A stretch of mostly nonpolar β-strands poses a double problem for a binder: it must cover greasy side chains while giving exposed backbone groups hydrogen-bond partners in place of water. The putative protein YbeM from Escherichia coli presents such a site, bordered by glutamates, and the binder here is a nanobody. The structures are modeled rather than measured, so read every binding effect as a prediction.

Target sequence: MMTTILTIHVPSTPGRAWNMLVALQAGNIVARYAKLHLYDAFAIQESRRVDAGNEIAPLLEVEGMKVGLMTCYDLRFPELALAQALQGAEILVLPAAWVRGPLKEHHWSTLLAARALDTTCYMVAAGECGNKNIGQSRIIDPFGVTIAAASEMPALIMAEVTPERVRQVRAQLPVLNNRRFAPPQLL

Starting nanobody: QVQLVETGGGLVQPGGSLRLSCTASGFTLKDYAMNWVRQAPGKGLEWLSSIYGKGDKTTYADSVKGRFTISRDNAKNTLYLQMNSLQPDDTAVYFCARASRILGILLILYWGQGTQVTVSS

Predicted structure:
């Protein structure tokens, strides 16, 4: 079964839109996620024309693995990834047009590894390429190890992904069970 | 219990042809996107071709387009790769894979043990 994920702007009120992640399987919409964390930083204000989402999307199932949905700026907020991992996510997917700027490639690399490691999930990040965006798509395993990576140029990347690896890592590093804080709640 | 078994590899001279087969068990091959990937000695994985959908749509990497043909026989639950005009750079272990493409990234969920293809004089 082919799974397609894309982001589009969907009208909300006049002159405004949601930044919507849409997942399709067999031609049917099976998930929608309105971006929770709008990019209001580095002299950019996404909230000028975009409304923030108000719910964490249900997990998507792909080939028996549970997939958490995130978009771009969401990467900077550990609570979304953690909430989805606590709901049973094994893979986090992140489409992003990560904008060039001071240290932003370093932020990308650091945050992707951190999110994979602190949730013990695979992280599958698709970085848009071009003059304004850094590219650098990556697959990171549940131990925070990069197992496939692209440069700033368009490239197909691939790696083996298994529920067995998630289980093995979580047996050695059970951070989701060892927590001392309540699960994150959306305001 | 999903299994994929590749056969048909071997030694062939430059310019020669081989047909690889992949027998699937534990699932109906037509219901899934199927792929051929290869790994040359000391190299990473390289995607070659996919076949998917009820109409058996096909796609190919530029490196093999026009030389390789992916197909499947759903009655035999078997995937094929016809390889023509083989060159030494085609030397690799060839795998069939059931994989999901998410955000243009290929996540391999099941693959076989592979079959060796060696192109040498």
């Amino acid at each position: 079964m082919m799974t397609t994920i894309l982001t589009i702007h969907v009208p909300s009120t006049p002159g405004r839109a949601w930044n919507m992640l849409v997942a399709l399987q067999a031609g049917n919409i099976v998930a929608r996620y309105a971006k929770l964390h709008l990019y209001d930083a580095f002299a950019i204000q996404e909230s000028r024309r975009v409304d923030a989402g108000n719910e964490i999307a249900p997990l998507l199932e792909v080939e028996g693995m549970k997939v958490g949905l995130m978009t771009c700026y969401d990467l900077r907020f550990p609570e979304l990834a953690l909430a989805q991992a606590l709901q049973g996510a094994e893979i986090l997917v992140l489409p992003a047009a990560w904008v060039r700027g001071p240290l932003k490639e370093h932020h990308w690399s650091t945050l992707l590894a951190a999110r994979a490691l602190d949730t013990t999930c695979y992280m599958v990040a698709a970085g848009e390429c071009g003059n304004k965006n850094i590219g650098q798509s990556r697959i990171i395993d549940p131990f925070g190890v990069t197992i496939a990576a692209a440069s700033e140029m368009p490239a197909l990347i691939m790696a083996e992904v298994t529920p067995e690896r998630v289980r093995q890592v979580r047996a050695q590093l059970p951070v989701l069970n060892n927590r001392r804080f309540a699960p994150p709640q959306l305001l | 219990q999903v299994q994929l078994v590749e056969t048909g590899g071997g030694l062939v001279q430059p310019g020669g042809s081989l047909r690889l087969s992949c027998t699937a068990s534990g699932f109906t091959l037509k219901d899934y996107a199927m792929n051929w990937v290869r790994q040359a000695p000391g190299k990473g994985l390289e995607w070659l071709s996919s076949i998917y959908g009820k109409g058996d749509k096909t796609t190919y990497a530029d490196s093999v387009k026009g030389r390789f043909t992916i197909s499947r026989d759903n009655a035999k639950n078997t995937l094929y790769l016809q390889m023509n005009s083989l060159q030494p750079d085609d030397t690799a272990v060839y795998f069939c894979a059931r994989a999901s493409r998410i955000l243009g990234i290929l996540l391999i969920l099941y693959w076989g043990q592979g079959t060796q293809v060696t192109v040498s004089s």

Numbering is sequential along each chain, with no antibody scheme applied. The nanobody's third binding loop, CDR3, supplies most of the starting interface. Its L106 and I108 pair with the backbone of target I157, A159 and V161, and its R98 forms a salt bridge with target E63.

## Round 1: R101E/L103A

The binder carrying R101E/L103A is predicted to fall far short of the starting design, our first running best. Originally, R101 lies against target L156, and L103 against target I5, P95 and A126. The substitutions reverse a charge and shrink a side chain, but without a reliable pose neither can be singled out.

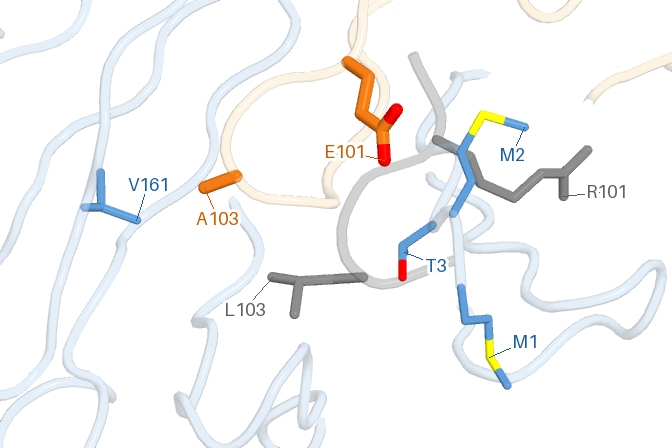
R101E/L103A near target M1, M2 and T3, with the old binder overlaid on the new pose (old side chains gray, new orange, target residues blue). Each close-up shows one of several predicted models, with close polar atoms joined by dashes; the text follows the consensus of the predictions, so the two can differ.

## Round 2: R101I/L106F

Predicted affinity for the R101I/L106F variant drops sharply. In the running best, L106 rests on target M158 while its backbone pairs with that strand. A rigid ring may fit poorly there, although R101 also changes and the variant's placement is too uncertain to tell.

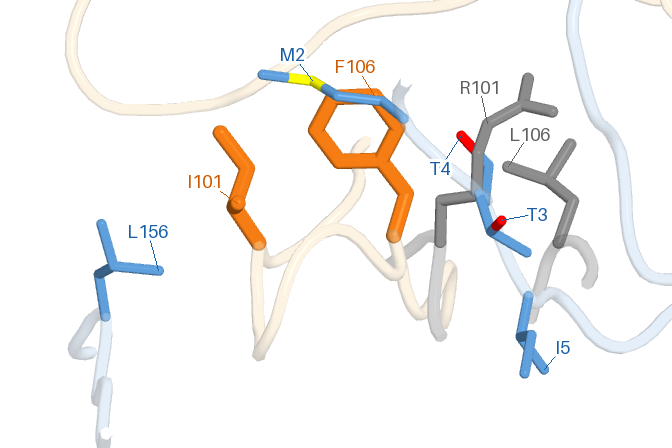
R101I/L106F near target M2, T3 and L156, with the old binder overlaid on the new pose.

## Round 3: I105N/L106E

Computed affinity following I105N/L106E turns out far lower. Binder I105 normally nestles among target V124, A126, I139 and I157. No dependable pose emerges, but burying an amide and a carboxylate against nonpolar surface would plausibly cost them their hydration for little return.

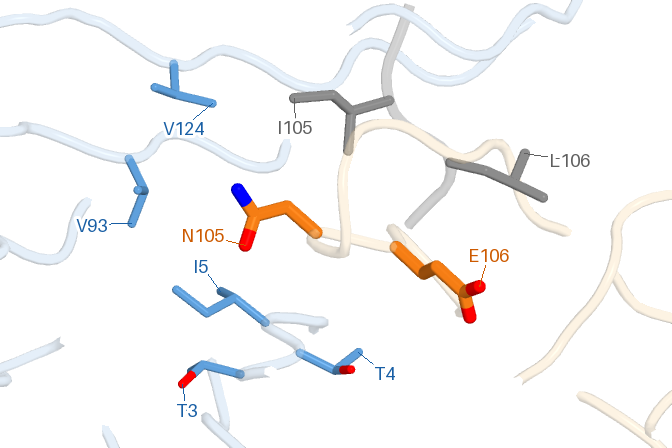
I105N/L106E near target I5, V93 and V124, with the old binder overlaid on the new pose.

## Round 4: A33L/L103M/I105V

With A33L/L103M/I105V, the binder underperforms the running best in predicted binding. Binder residue 33 still only grazes target M1, M103 keeps leucine's partners, and V105 loses target A126. Elsewhere, I102 leaves target V62, while hydrogen bonds form to the backbone of target M1, T3 and I157. These mixed changes do not clearly explain the decline.

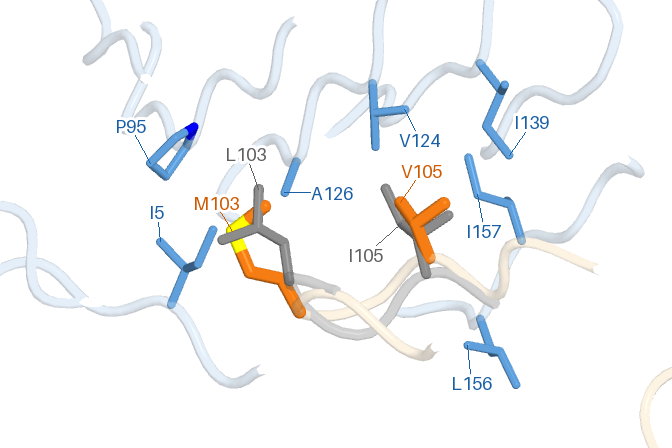
L103M/I105V among target I5, P95, V124 and A126.

## Round 5: Y32N/R101L

Predicted affinity for Y32N/R101L goes down steeply. The substitutions remove a ring lying against target E63 and an arginine lying against target L156. The model cannot place this variant with confidence, so the cause stays open.

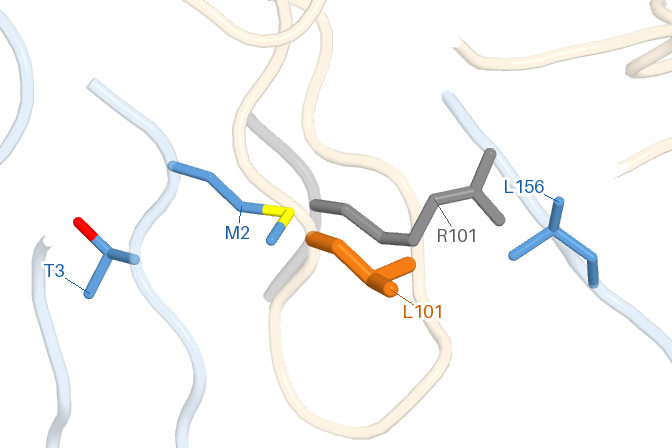
R101L beside target M2, T3 and L156.

## Round 6: S100V/I105V

Modeled affinity following S100V/I105V is slightly higher. Where S100 only brushes target V62 and E63, V100 settles against both. The shorter V105 gives up target A126 but retains V124, I139 and I157. The added packing at binder position 100 may explain the small gain. Both substitutions enter the running best.

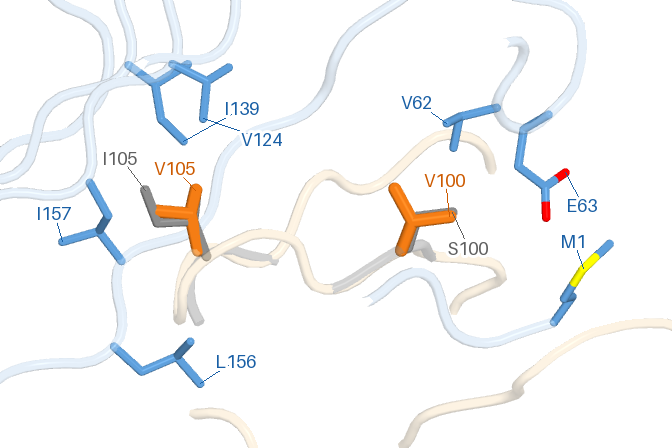
S100V/I105V with target V62, E63, V124, I139 and I157.

## Round 7: R101L/L103Y

The binder carrying R101L/L103Y is expected to bind far more weakly than the running best. Tyrosine may be too bulky or polar for the space L103 occupies beside target I5, P95 and A126. With R101 also replaced and no trustworthy pose, that remains conjecture.

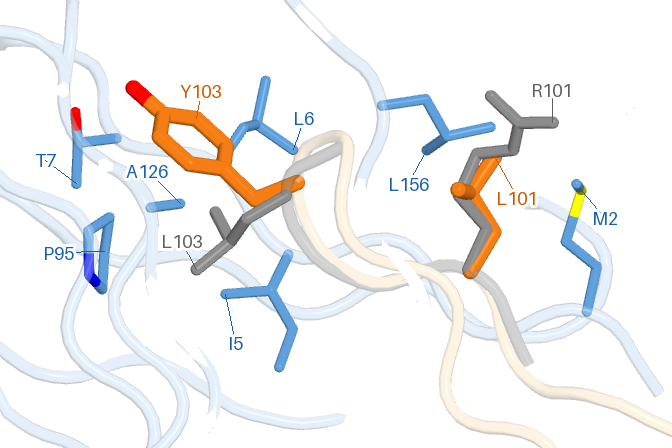
R101L/L103Y with target I5, P95, A126 and L156.

## Round 8: R98H/L106I

Predicted affinity for R98H/L106I falls a long way. Histidine, mostly uncharged at neutral pH, touches and hydrogen-bonds to target E63 but loses arginine's salt bridge, a plausible cost. I106 preserves the strand pairing and adds target L156, while R101 loses that same residue and L103 loses target I5.

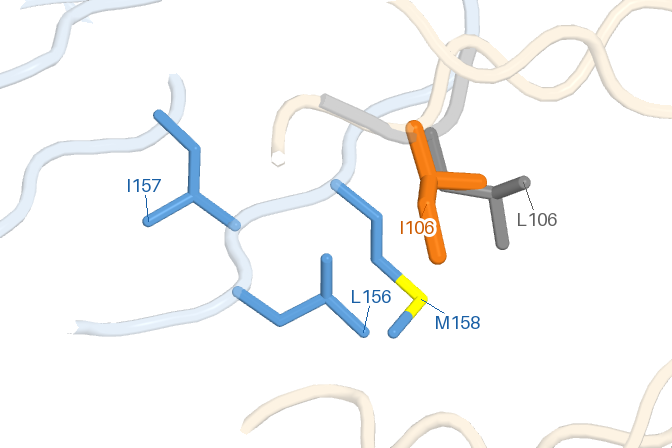
L106I against target L156, I157 and M158.

## Round 9: L106M/L107Y

Computed affinity following L106M/L107Y turns out much lower. Neighbors in a strand point opposite ways: L106 faces target M158, whereas L107 faces target V124, I139 and V161. Tyrosine could crowd that nonpolar cluster, though the new pose is too doubtful to show it.

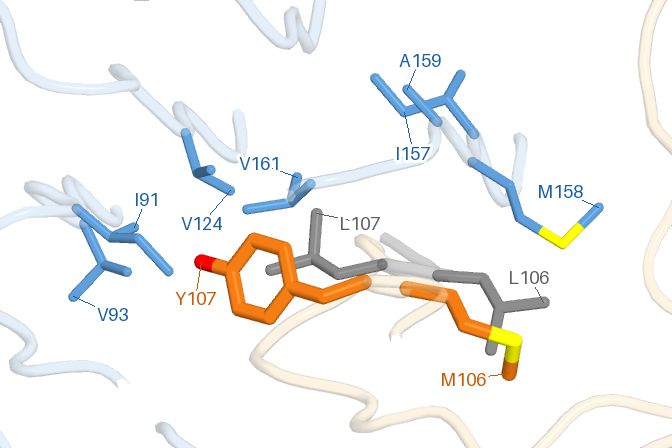
L106M/L107Y with target V124, M158 and V161.

## Round 10: I102H/I108R

With I102H/I108R, the binder trails the running best badly in predicted binding. Beforehand, I102 touches target T3 and I5, and I108 covers target M158 from within the paired strand. Both become polar, which may suit these surfaces poorly, but no reliable complex is available to check.

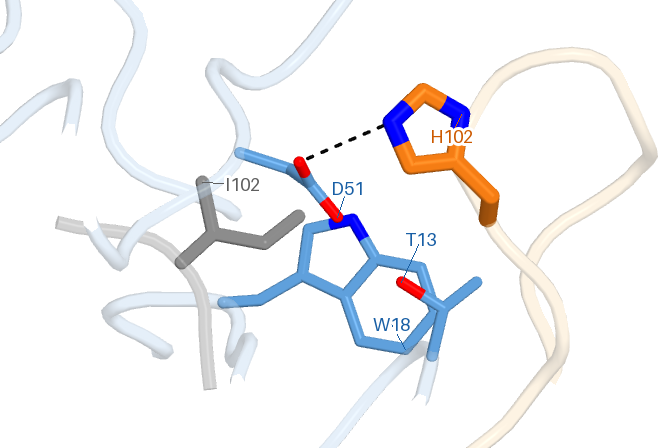
I102H near target T13, W18 and D51, with the old binder overlaid on the new pose.

## Round 11: I102L/L103M

Predicted affinity for I102L/L103M stays about the same. L102 still meets target T3 and I5, and M103 adds target V93 to leucine's contacts. These positions appear to tolerate similar nonpolar side chains, and an extra contact need not bring a gain. Neither substitution is kept.

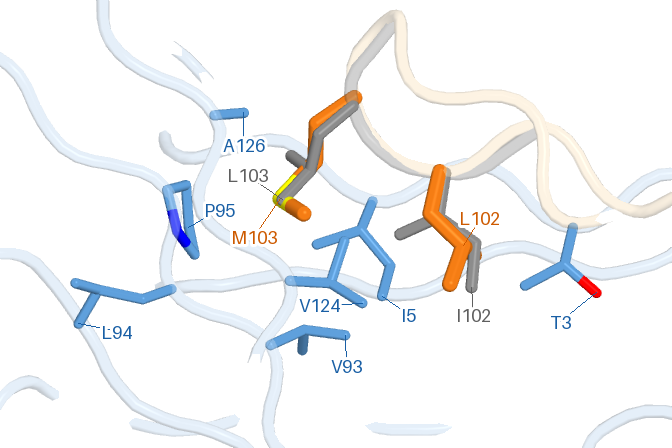
I102L/L103M with target T3, I5, V93 and P95.

## Round 12: A33D/V100A/L103A

Modeled affinity following A33D/V100A/L103A turns out higher, and all three are carried forward. Unlike the barely engaged alanine, D33 presses against target M1 and hydrogen-bonds to the backbone of target M2. A100 largely withdraws from target V62 and E63, and A103 keeps target I5 but releases P95 and A126.

Meanwhile, binder A103 and R101 both gain backbone hydrogen bonds with target T3. Smaller side chains may let the loop pair with the target's N-terminal strand, trading packing for hydrogen bonds, though no single substitution can take the credit.

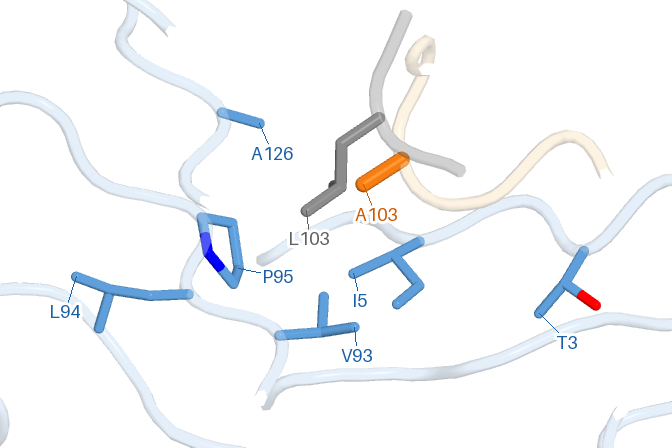
L103A with target T3, I5, P95 and A126.

## Round 13: G104L/L109F

The binder carrying G104L/L109F is predicted to underperform the running best slightly. Where glycine hardly touches, L104 meets target P154 and A155 and bonds to the backbone of target I157. F109 extends leucine's contact with target E63 to V62, M65, I91 and V161. However, R101 loses its bond to target T3 and I102 leaves target V62, perhaps offsetting those gains.

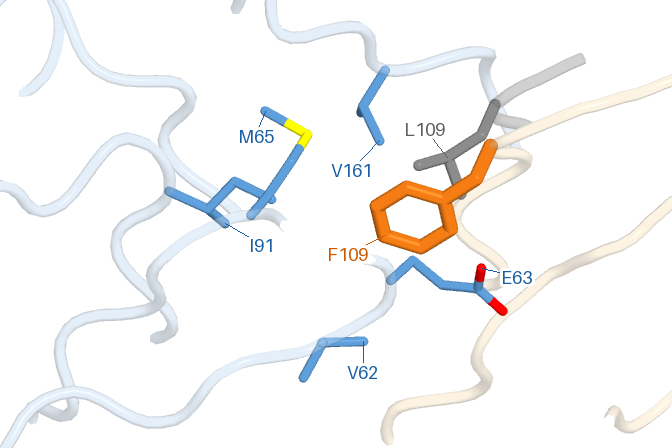
L109F among target V62, E63, M65, I91 and V161.

## Round 14: D33V/L109G

Predicted affinity for D33V/L109G plunges. Valine cannot reproduce the hydrogen bond from aspartate's side chain to target M2, and glycine has no side chain to lay against target E63. Either loss could matter, but the variant finds no convincing pose.

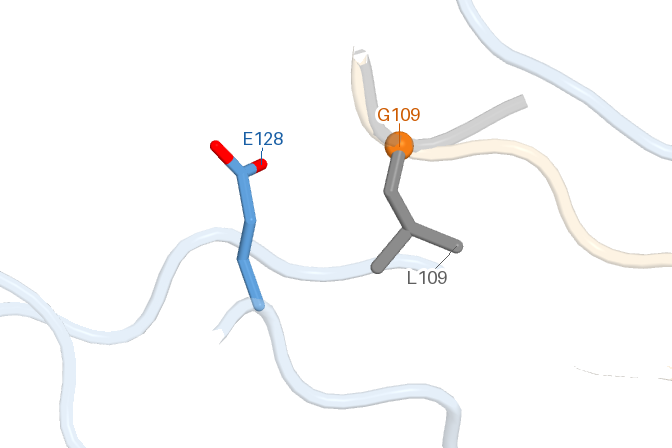
L109G near target E128, with the old binder overlaid on the new pose.

## Round 15: R101L/L109V

Computed affinity following R101L/L109V is lower. L101 keeps the backbone bond to target T3 but shifts from target L156 to M2, while V109 still touches target E63. Losing arginine's reach or charge may contribute, as may the smaller side chain at binder position 109.

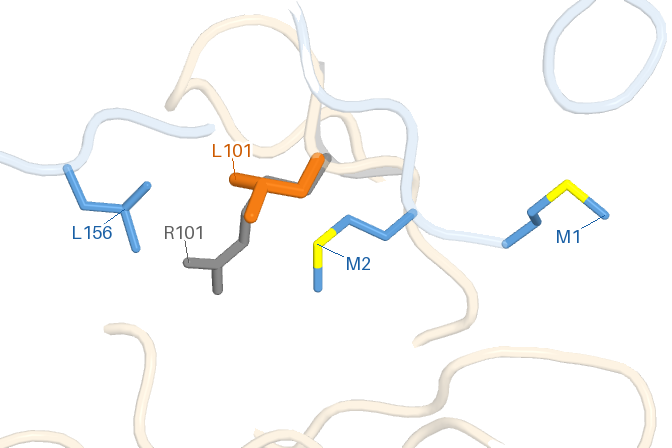
R101L with target M1, M2 and L156.

## Round 16: G55D/L109F

With G55D/L109F, the binder outperforms the running best in predicted binding and replaces it. F109 covers target V62 and M65 as well as leucine's partner E63, and R98 adds packing to its salt bridge. Binder position 55 makes no steady contact before or after. The contacts therefore point to the ring, although an indirect effect of G55D cannot be excluded.

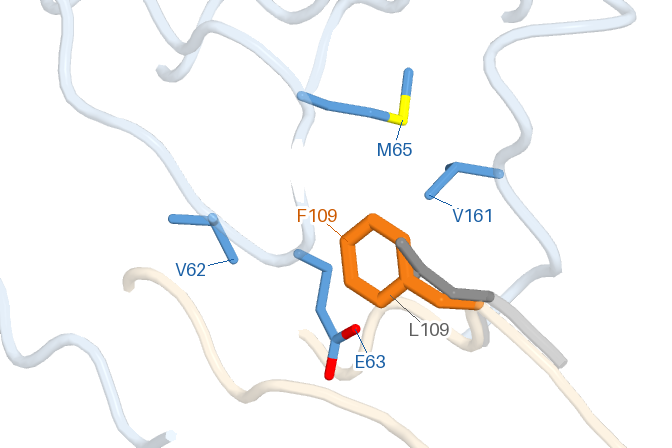
L109F with target V62, E63, M65 and V161.

## Round 17: R98H/I102V

Predicted affinity for R98H/I102V goes down. V102 retains isoleucine's current partners, target V62 and V93. H98 again exchanges the salt bridge to target E63 for a hydrogen bond, and binder Y32 loses that glutamate too, suggesting that the cost lies there.

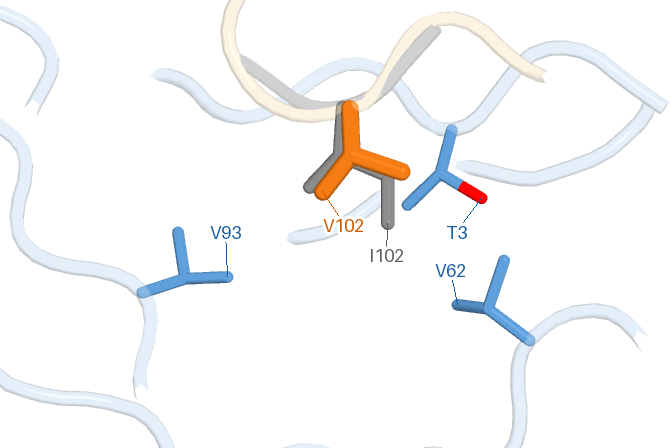
I102V with target T3, V62 and V93.

## Round 18: R101L/L107M/I108F

Modeled affinity following R101L/L107M/I108F turns out far lower. The original side chains touch target L156 (from R101), V124 and V161 (from L107), and M158 (from I108). All three replacements are nonpolar, so greasiness alone seems insufficient, but the uncertain pose allows no finer explanation.

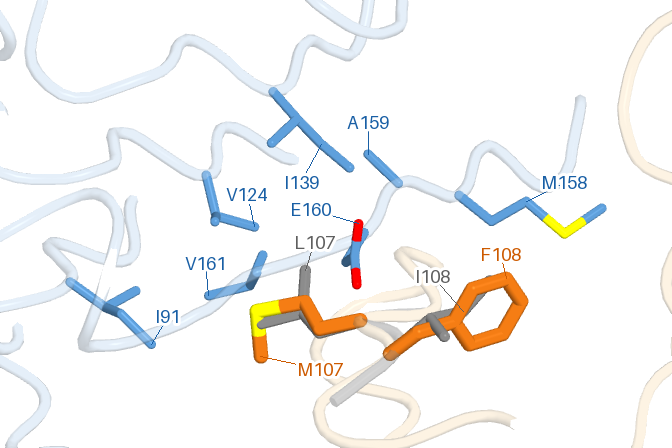
L107M/I108F with target V124, M158 and V161.

## Round 19: Y52W/R98H/L106Y

The binder carrying Y52W/R98H/L106Y is predicted to fall far below the running best. W52 keeps target M2, and Y106 maintains the strand pairing while adding target L156. Yet H98 forfeits the salt bridge, R101 loses target T3 and L156, and D33 loses a hydrogen bond to target M1. As with isoleucine in round 8, the new residue at 106 may displace R101.

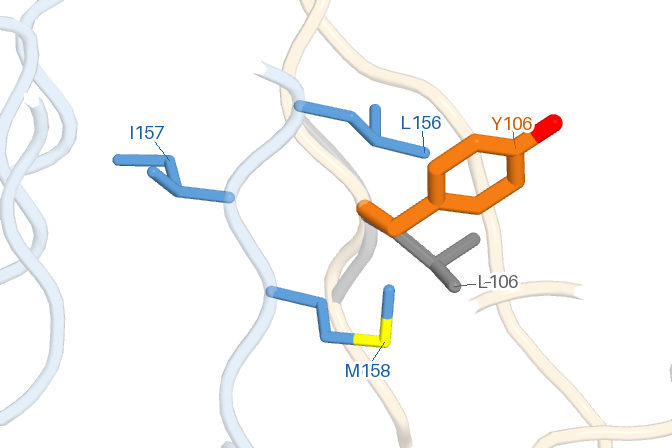
L106Y against target L156, I157 and M158.

## What this target wants

The best design overall comes from round 16. It carries A33D/G55D/S100A/L103A/I105V/L109F, has a confidently modeled interface, and is predicted to bind far better than the start.

Final nanobody: QVQLVETGGGLVQPGGSLRLSCTASGFTLKDYDMNWVRQAPGKGLEWLSSIYGKDDKTTYADSVKGRFTISRDNAKNTLYLQMNSLQPDDTAVYFCARAARIAGVLLIFYWGQGTQVTVSS

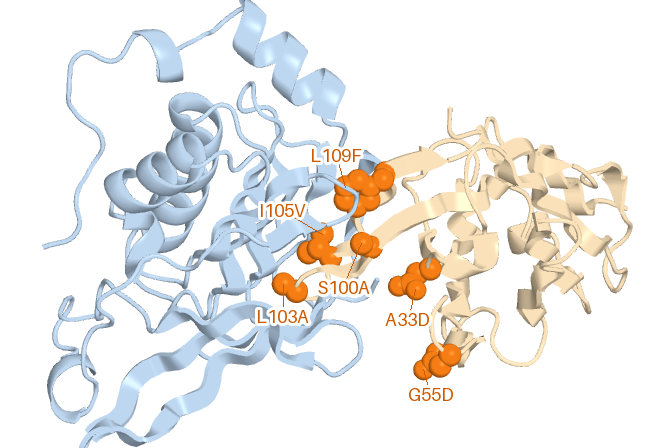
The final complex, with the target pale blue, the binder pale orange and side chains that differ from the start as orange spheres.

The predictions favor a CDR3 that pairs with two target strands: binder positions 101 and 103 with T3, and 106 and 108 with I157, A159 and V161. Its side chains are largely aliphatic, with I102 on target V62 and V93, a small A103 on target I5, V105 and L107 around target V124, and L106 and I108 on target M158. Framework residues V37, L45 and W47 also cover that methionine.

Around this core, the predictions favor arginine at binder position 98 for target E63, arginine at 101 for target L156, aspartate at 33 for the target's N-terminal backbone, and phenylalanine at 109 for target V62 and M65. They disfavor replacing either arginine or L106, and putting polar or aromatic residues into the binder's 105–108 stretch. Because every round combines substitutions, these preferences for individual positions remain inferences.